# Editing a minibinder against ribosomal protein uL22

The target was the bacterial large ribosomal subunit protein uL22: MESVARSKYLRMSPRKMRRVAELVKGKMVHEAVDLLRYVPKRAAVPLSKTIKSAAANMIAQEGTARVKAEELRVTSIIIDGGPILKRFRAVGMGRAFRIRKRTCHLSVRVSDEGRAERRLAREHARRTRKRKPTKPSVAEEEE

The starting minibinder was: SILRKVHMGMEAVMEMNDGSRERTRRFLRYLRRELRRRLRRGIDPRMNRALLSIVQDLLRMANQ

Predicted complex (target, then binder):
């Protein structure tokens, strides 16, 4: 099972965002969020928020009985360039120069990588073992 | 503090060049060893586990 969250028009260059994303891609969601608490970069805040949103989307989609937040991994982080914001700054004496501020779009995909299905199958098999005969008796009866 | 040292390691990797690469690797290996020691002693496990993960990633980047 997978889910995605996006944050668009972030006032952060794609380059700066990609640097922080390298620290968290491929990690479990809880590990990534904890790690980002200790990263003193502006990009850590929107990245953490988007990871949390992807996890929340998964849980809303599948329900807390089926999906555990601790089973989710950050499988993909995609960073696209957004519009360049063009600004003018006055420098005095009637002069101005253009300031370009880059933006980016962030997409985070999380997946349980089949963990929920395997866990529920193990729990079901354990519960149904009590209801089946412990020995099939037919093996000893011929004819 | 160990947090400040990890921050210094992040900056070292971001500013790394061919001349500073091995020095940066040695500093990161020192940090990894110290963080592992702290975790064995049970010191601030949530923080130090996160910091160790950061340092391990920084080492991968420095080894590329």
């Amino acid at each position: 099972m997978e889910s995605v969250a996006r944050s668009k028009y972030l006032r952060m260059s794609p380059r700066k965002m990609r640097r922080v994303a390298e620290l968290v891609k491929g990690k479990m969601v809880h590990e990534a969020v904890d790690l980002l608490r200790y990263v003193p970069k502006r990009a850590a805040v929107p990245l953490s928020k988007t990871i949390k949103s992807a996890a929340a989307n998964m849980i809303a989609q599948e329900g807390t009985a089926r999906v555990k937040a601790e089973e989710l991994r950050v499988t993909s982080i995609i960073i696209d360039g957004g519009p360049i914001l063009k600004r003018f700054r006055a420098v005095g004496m009637g002069r101005a120069f253009r300031i370009r501020k880059r933006t980016c779009h962030l997409s985070v995909r999380v997946s349980d990588e089949g963990r929920a299905e395997r866990r529920l199958a193990r729990e079901h098999a354990r519960r149904t073992r009590k209801r089946k005969p412990t020995k099939p008796s037919v093996a000893e009866e011929e004819e | 503090s160990i947090l400040r040292k990890v921050h210094m390691g992040m900056e070292a990797v971001m500013e790394m060049n061919d001349g500073s690469r091995e020095r940066t690797r040695r500093f990161l290996r020192y940090l990894r060893r110290e963080l592992r020691r702290r975790l064995r002693r049970g010191i601030d496990p949530r923080m130090n586990r996160a910091l160790l993960s950061i340092v391990q990633d920084l080492l991968r980047m420095a080894n590329q």

Every structure and every change in binding described here was predicted by computation, not measured.

1. We begin with binder Met10 to Ile and Met47 to Trp. Given these edits, the model expected greatly diminished binding. In the starting design, our baseline, Met10 on helix 1 lay against target Val39 and Pro40, while Met47 on helix 3 rested on target Tyr38. The variant could not be placed reliably on the target. A branched isoleucine or a bulky tryptophan may have fitted poorly where flexible methionine had been, but either edit could have been responsible.

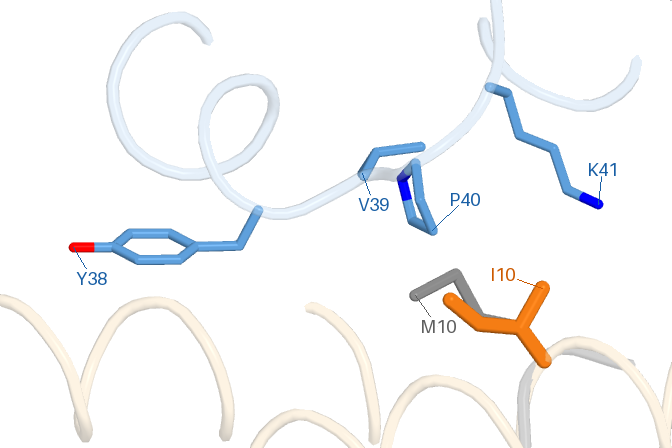
Binder Met10 to Ile is laid onto the earlier design's pose, with the old side chain gray, the new one orange, and target Tyr38, Val39, Pro40 and Lys41 blue. Dashes in these pictures mark polar contacts in a single prediction; the description keeps to bonds found in a majority of the models.

2. Versus the baseline, the Met47 to Ile variant was probably a much weaker binder. Methionine had packed against target Tyr38, and with isoleucine no dependable complex emerged. Since both are hydrophobic, shape and reach seemed to matter here: isoleucine is shorter and branches close to the backbone.

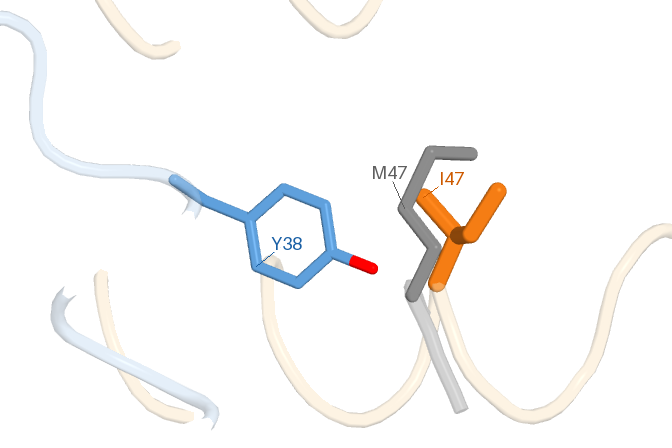
Binder Met47 to Ile is shown beside target Tyr38.

3. Adding Gln56 to Arg to the binder was predicted to make binding essentially no different. Neither side chain at this helix 3 position kept a steady hold on the target, which probably explained why the added charge mattered so little. The baseline kept Gln56.

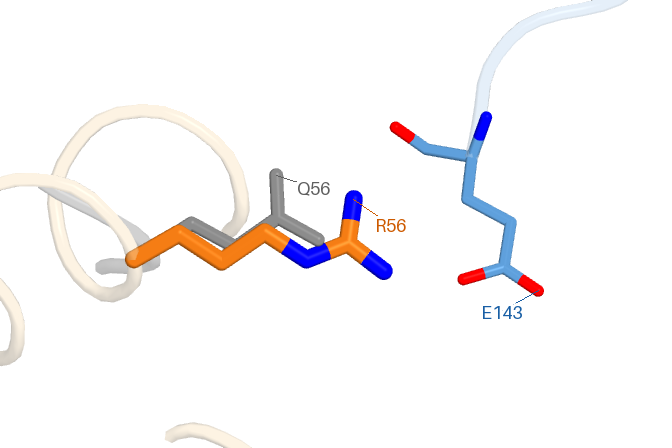
Binder Gln56 to Arg is shown with target Glu143.

4. Given Ala50 to Leu and Ile54 to Val, both on binder helix 3, the model expected sharply reduced binding. Ala50 had sat against target Tyr38, and Ile54 against target Leu35 and Tyr38. The variant's placement was uncertain. Leucine may have crowded the tyrosine ring, or the smaller valine may have left a gap.

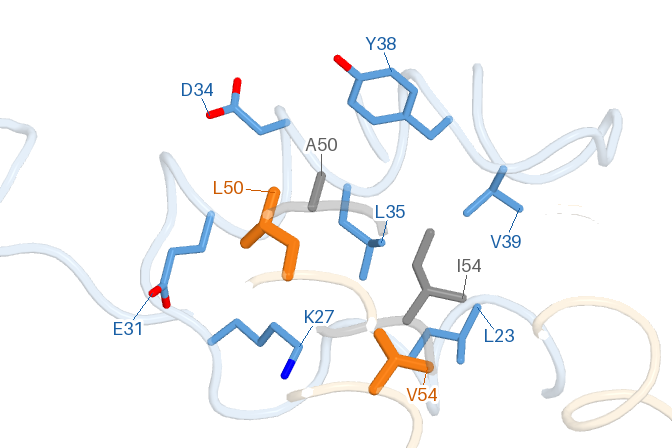
Binder Ala50 to Leu and Ile54 to Val are shown with target residues including Leu35 and Tyr38.

5. Against the baseline, the Met10 to Leu variant was probably the weaker binder. The methionine's packing on target Val39 and Pro40 gave way to an unreliable pose. Leucine is similar in size and hydrophobicity, so the loss suggested that this patch preferred a slender, unbranched chain.

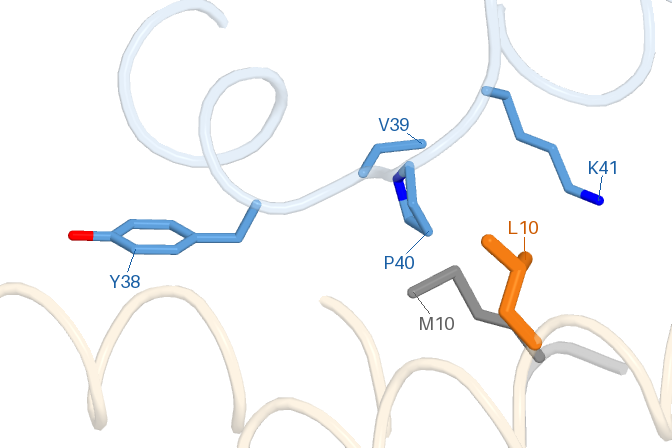
Binder Met10 to Leu is shown with target Tyr38, Val39, Pro40 and Lys41.

6. Changing binder Asp44 to Ala was expected to leave binding about the same. This loop position had no lasting contact with the target before or after, so its negative charge appeared dispensable. The edit was not carried forward.

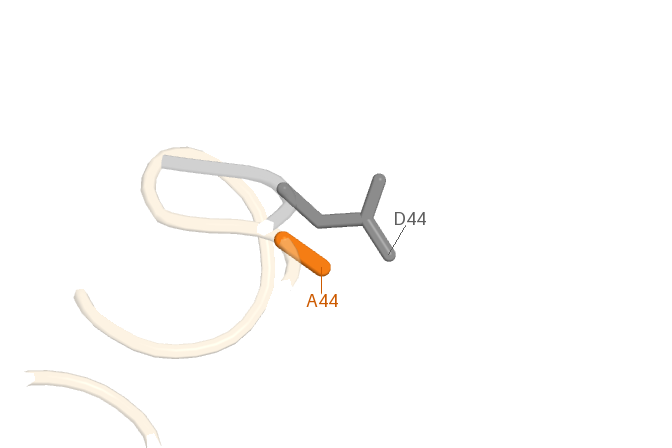
Binder Asp44 to Ala is shown, with no target residue near enough to draw.

7. With Ser53 to Asn on binder helix 3, the model expected diminished binding. Serine had only grazed target Lys27 and Leu35, and the variant had no trustworthy bound position. Such faint contacts did not explain the loss, though there may have been little room for a larger polar group.

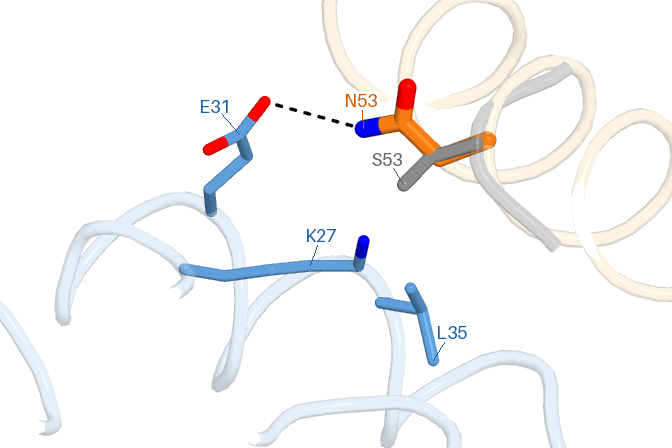
Binder Ser53 to Asn is shown with target Lys27, Glu31 and Leu35.

8. Compared with the baseline, the variant carrying Met47 to Arg and Met61 to Gln was probably a far weaker binder. Met47 had leaned on target Tyr38, while Met61, late in helix 3, just brushed target Leu23. No convincing complex was found. Both edits put polar groups where hydrophobic ones had met the target, a plausible cost that could not be assigned to either alone.

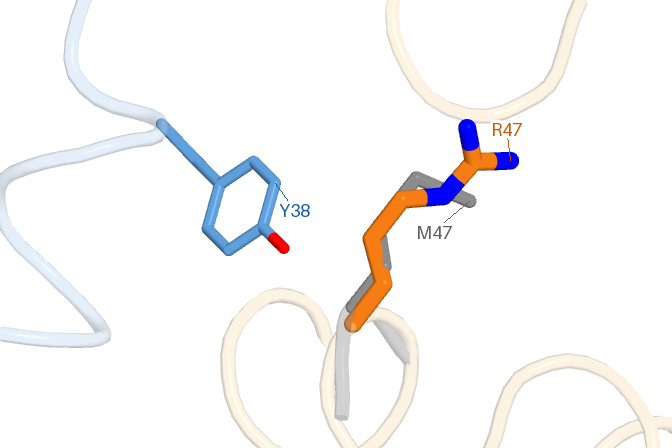
Binder Met47 to Arg is shown beside target Tyr38.

9. Adding Met14 to Asp to the binder was predicted to make binding much tighter. Methionine, on helix 1, had simply packed against target Arg19. Aspartate kept that packing and formed salt bridges with target Arg19 and Lys41. The likely reason for the gain was that a negative side chain complemented these positive neighbours as neutral methionine could not. This variant became the baseline.

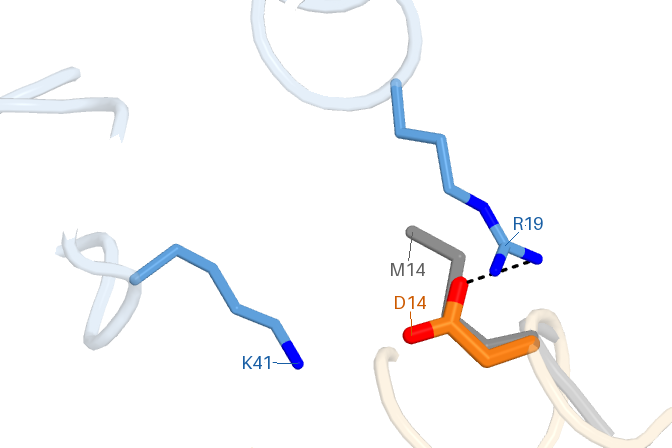
Binder Met14 to Asp is shown with target Arg19 and Lys41.

10. Given Arg46 to Tyr and Ser53 to Asp on binder helix 3, the model expected much poorer binding. Arg46 had formed a salt bridge with target Asp34, despite lying near the positive target Arg37, and Ser53 had lightly touched target Lys27 and Leu35. The new pose was unresolved. Losing the bridge may have hurt, as may putting a charge beside the hydrophobic leucine.

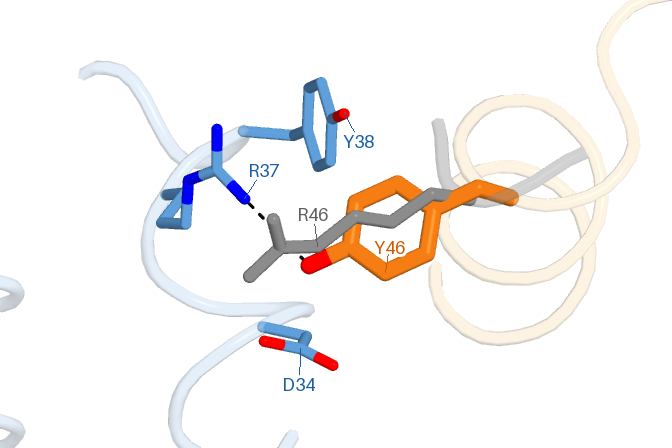
Binder Arg46 to Tyr is shown with target Asp34, Arg37 and Tyr38.

11. Versus the baseline, the His7 to Trp and Ile54 to Glu variant was probably the weaker binder by a wide margin. His7, on helix 1, had hydrogen-bonded to the backbone of target Tyr38 and rested on target Pro40, while Ile54 covered target Leu35. The model could not settle on a placement. Tryptophan may have been too large to preserve the hydrogen bond, and burying glutamate against leucine is generally costly.

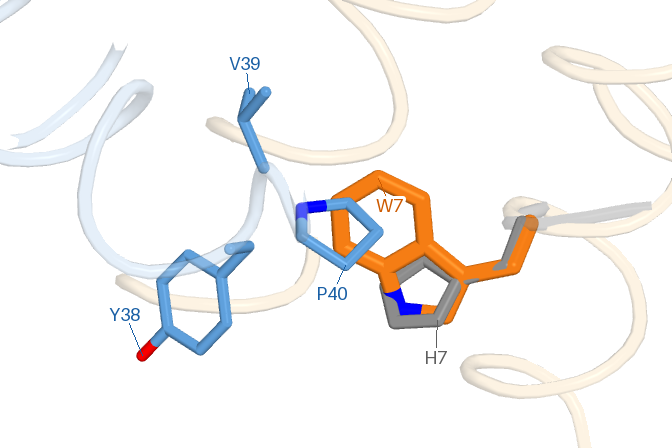
Binder His7 to Trp is laid onto the earlier design's pose beside target Tyr38, Val39 and Pro40.

12. Introducing Met47 to Ile and Leu51 to Met into binder helix 3 was predicted to weaken binding greatly. Both positions packed against target Tyr38 before and after. Elsewhere, binder Arg60 gained a salt bridge with target Glu22, and binder Met10 lost its contact with target Lys41. These shifts did not clearly explain so large a drop, although Met47 to Ile had already fared badly alone.

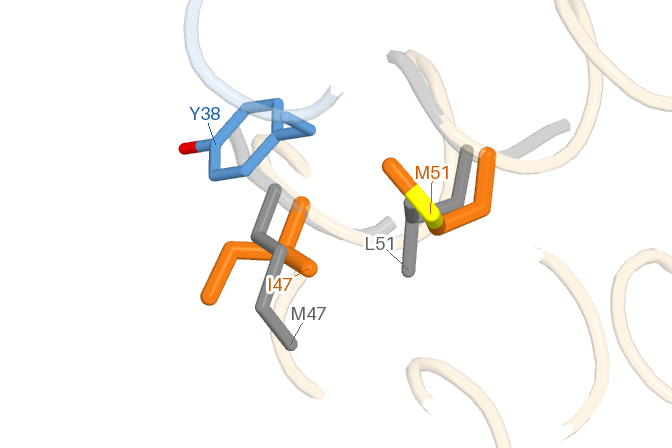
Binder Met47 to Ile and Leu51 to Met are shown with target Tyr38.

13. Given binder Arg46 to Glu and Ala50 to Leu, the model expected severely diminished binding. The baseline paired Arg46 with target Asp34 and tucked Ala50 against target Tyr38, whereas the variant yielded no reliable arrangement. Glutamate might have suited target Arg37, but it could also have repelled Asp34, and leucine may again have been too bulky.

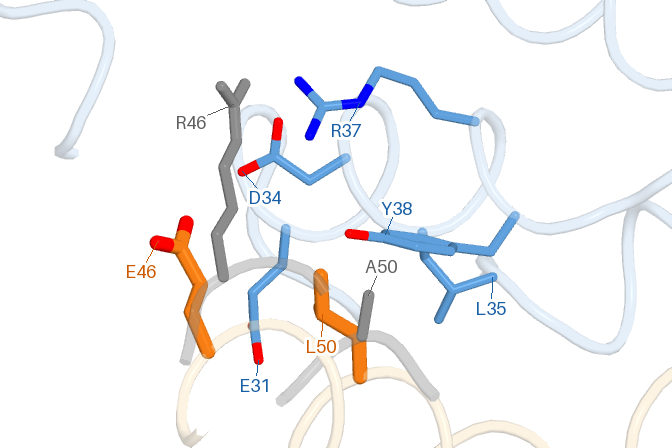
Binder Arg46 to Glu and Ala50 to Leu are shown with target residues including Asp34, Arg37 and Tyr38.

14. Relative to the baseline, the Met61 to Glu variant was probably a much weaker binder. Met61 packed against target Glu22 in this baseline. Glutamate instead formed a salt bridge with target Arg19, while the bridge from binder Glu11 to target Lys41 disappeared. Perhaps the new charge sat uneasily near Glu22, or competed with binder Asp14 for Arg19. A new salt bridge was no guarantee of a better design.

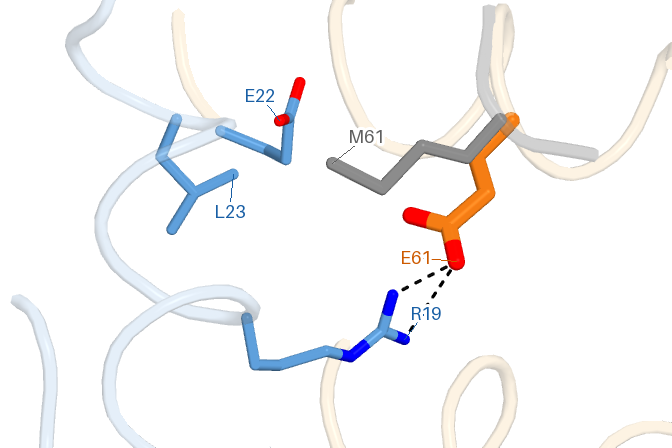
Binder Met61 to Glu is shown with target Arg19, Glu22 and Leu23.

15. Adding His7 to Tyr and Glu11 to Val to binder helix 1 was expected to make binding far weaker. His7 had engaged target Pro40 and the backbone of target Tyr38, and Glu11 had paired with target Lys41. The variant's position remained in doubt. Valine could not supply that salt bridge, and tyrosine may have overshot the hydrogen bond, but their effects were not separated.

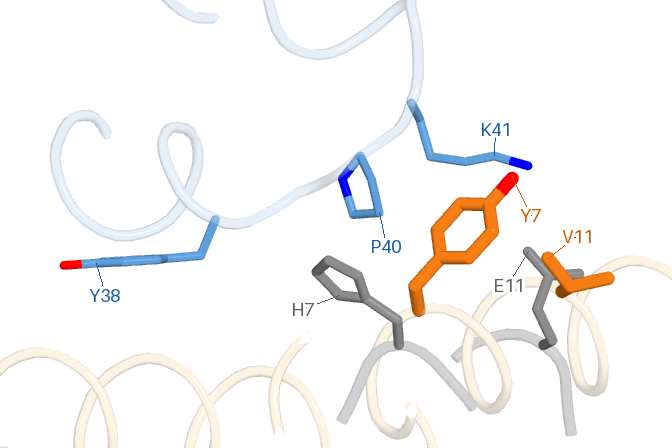
Binder His7 to Tyr and Glu11 to Val are shown with target Tyr38, Pro40 and Lys41.

16. Given binder Arg4 to Gly and Asp57 to Thr, the model expected improved binding. Position 4, on helix 1, made no stable target contact in either form. On helix 3, threonine preserved aspartate's packing against target Leu23 and replaced its salt bridge to target Lys27 with a hydrogen bond. A methyl and a hydroxyl may have suited this partly hydrophobic spot, though this variant alone could not apportion the credit. Both edits entered the baseline.

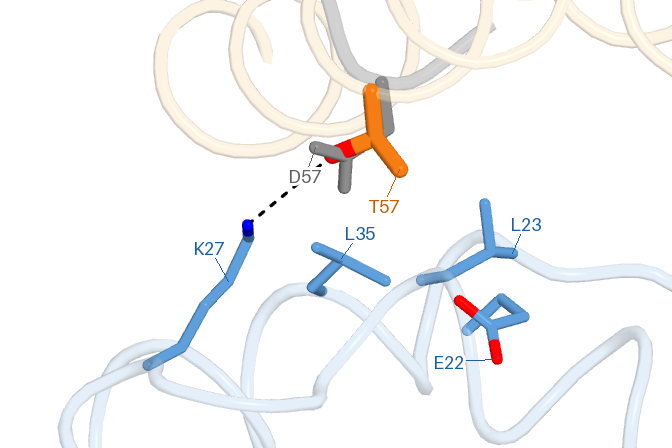
Binder Asp57 to Thr is shown with target Glu22, Leu23, Lys27 and Leu35.

17. Versus that baseline, the Leu3 to Met and Arg60 to Leu variant was probably about as good a binder. Methionine on helix 1 met target Tyr38, as leucine had. On helix 3, replacing Arg60 removed a positive charge near target Lys27 but supplied no steady contact. The edits may each have mattered little, or may have cancelled, and neither was kept.

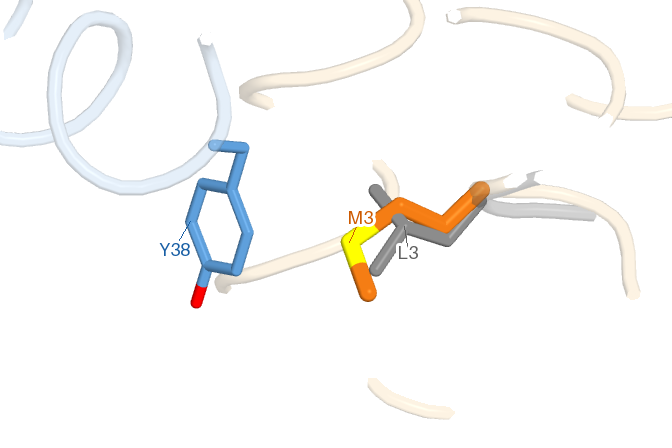
Binder Leu3 to Met is shown beside target Tyr38.

18. Changing binder Asp14 to Tyr and Thr57 to Met was predicted to leave binding much the same. Tyrosine gave up the salt bridges to target Arg19 and Lys41, but packed against both and made backbone-mediated hydrogen bonds with Arg19. Methionine stayed on target Leu23 and traded the hydrogen bond to target Lys27 for packing. Binder Ser53 gained a hydrogen bond to that lysine, and binder Arg60 no longer lay close to it. Binder Ile54 and Leu58 also picked up target Tyr38 and Leu23, respectively. These gains may have offset the lost charge pairing, and the baseline stood.

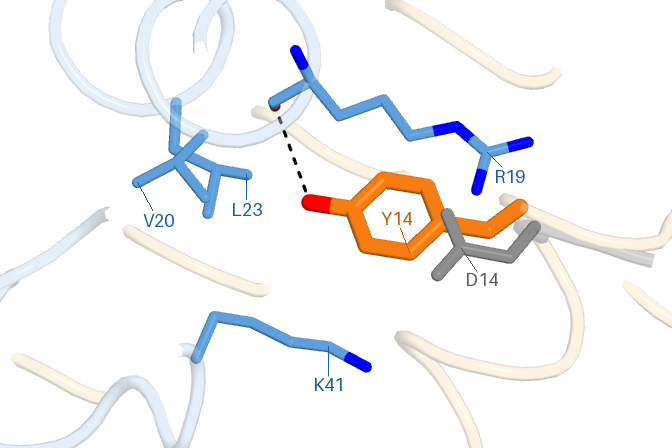
Binder Asp14 to Tyr is shown with target Arg19, Val20, Leu23 and Lys41.

19. Given binder Thr57 to Asp, the model expected diminished binding. Contact with target Leu23 remained, and the hydrogen bond to target Lys27 became a salt bridge again. Because binder Gly4 stayed in place, this reversal isolated threonine's advantage over aspartate. The bridge may not have repaid the cost of stripping water from a charge beside leucine. Thr57 was retained.

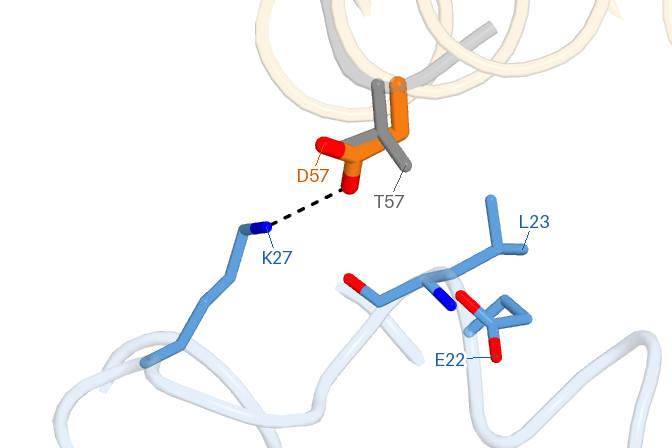
Binder Thr57 to Asp is shown with target Glu22, Leu23 and Lys27.

The best design was variant 16, which carried Arg4 to Gly, Met14 to Asp and Asp57 to Thr. It had a confidently modelled interface and was predicted to bind far better than the start. Its sequence was: SILGKVHMGMEAVDEMNDGSRERTRRFLRYLRRELRRRLRRGIDPRMNRALLSIVQTLLRMANQ

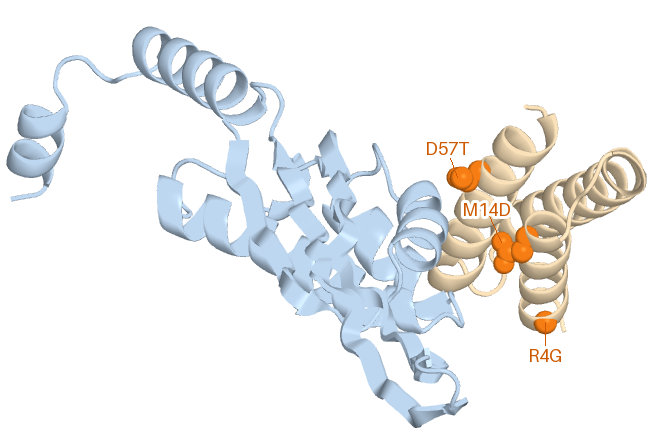
The whole final complex is shown with the target pale blue, the binder pale orange and the side chains that differ from the start as orange spheres.

So what did this target want from a binder? The predictions favored a closely fitted hydrophobic centre, with binder Leu3, Met47, Ala50 and Leu51 around target Tyr38, binder Ile54 on target Leu35, and binder Met10 on target Pro40. Single edits supported flexible methionine at positions 10 and 47. The case for a small residue at 50 and isoleucine at 54 rested on paired edits and was less certain.

Around that centre, the predictions favored aspartate at binder position 14, facing target Arg19 and Lys41, and neutral threonine at 57, beside target Leu23 and Lys27, although tyrosine and methionine together did about as well there. They also favored keeping binder His7 on the target backbone, Glu11 with target Lys41 and Arg46 with target Asp34, again judging from paired edits. The changes to avoid were branched replacements for binder Met10 and Met47, asparagine at 53, and acidic residues at 57 or 61, even when those offered a salt bridge.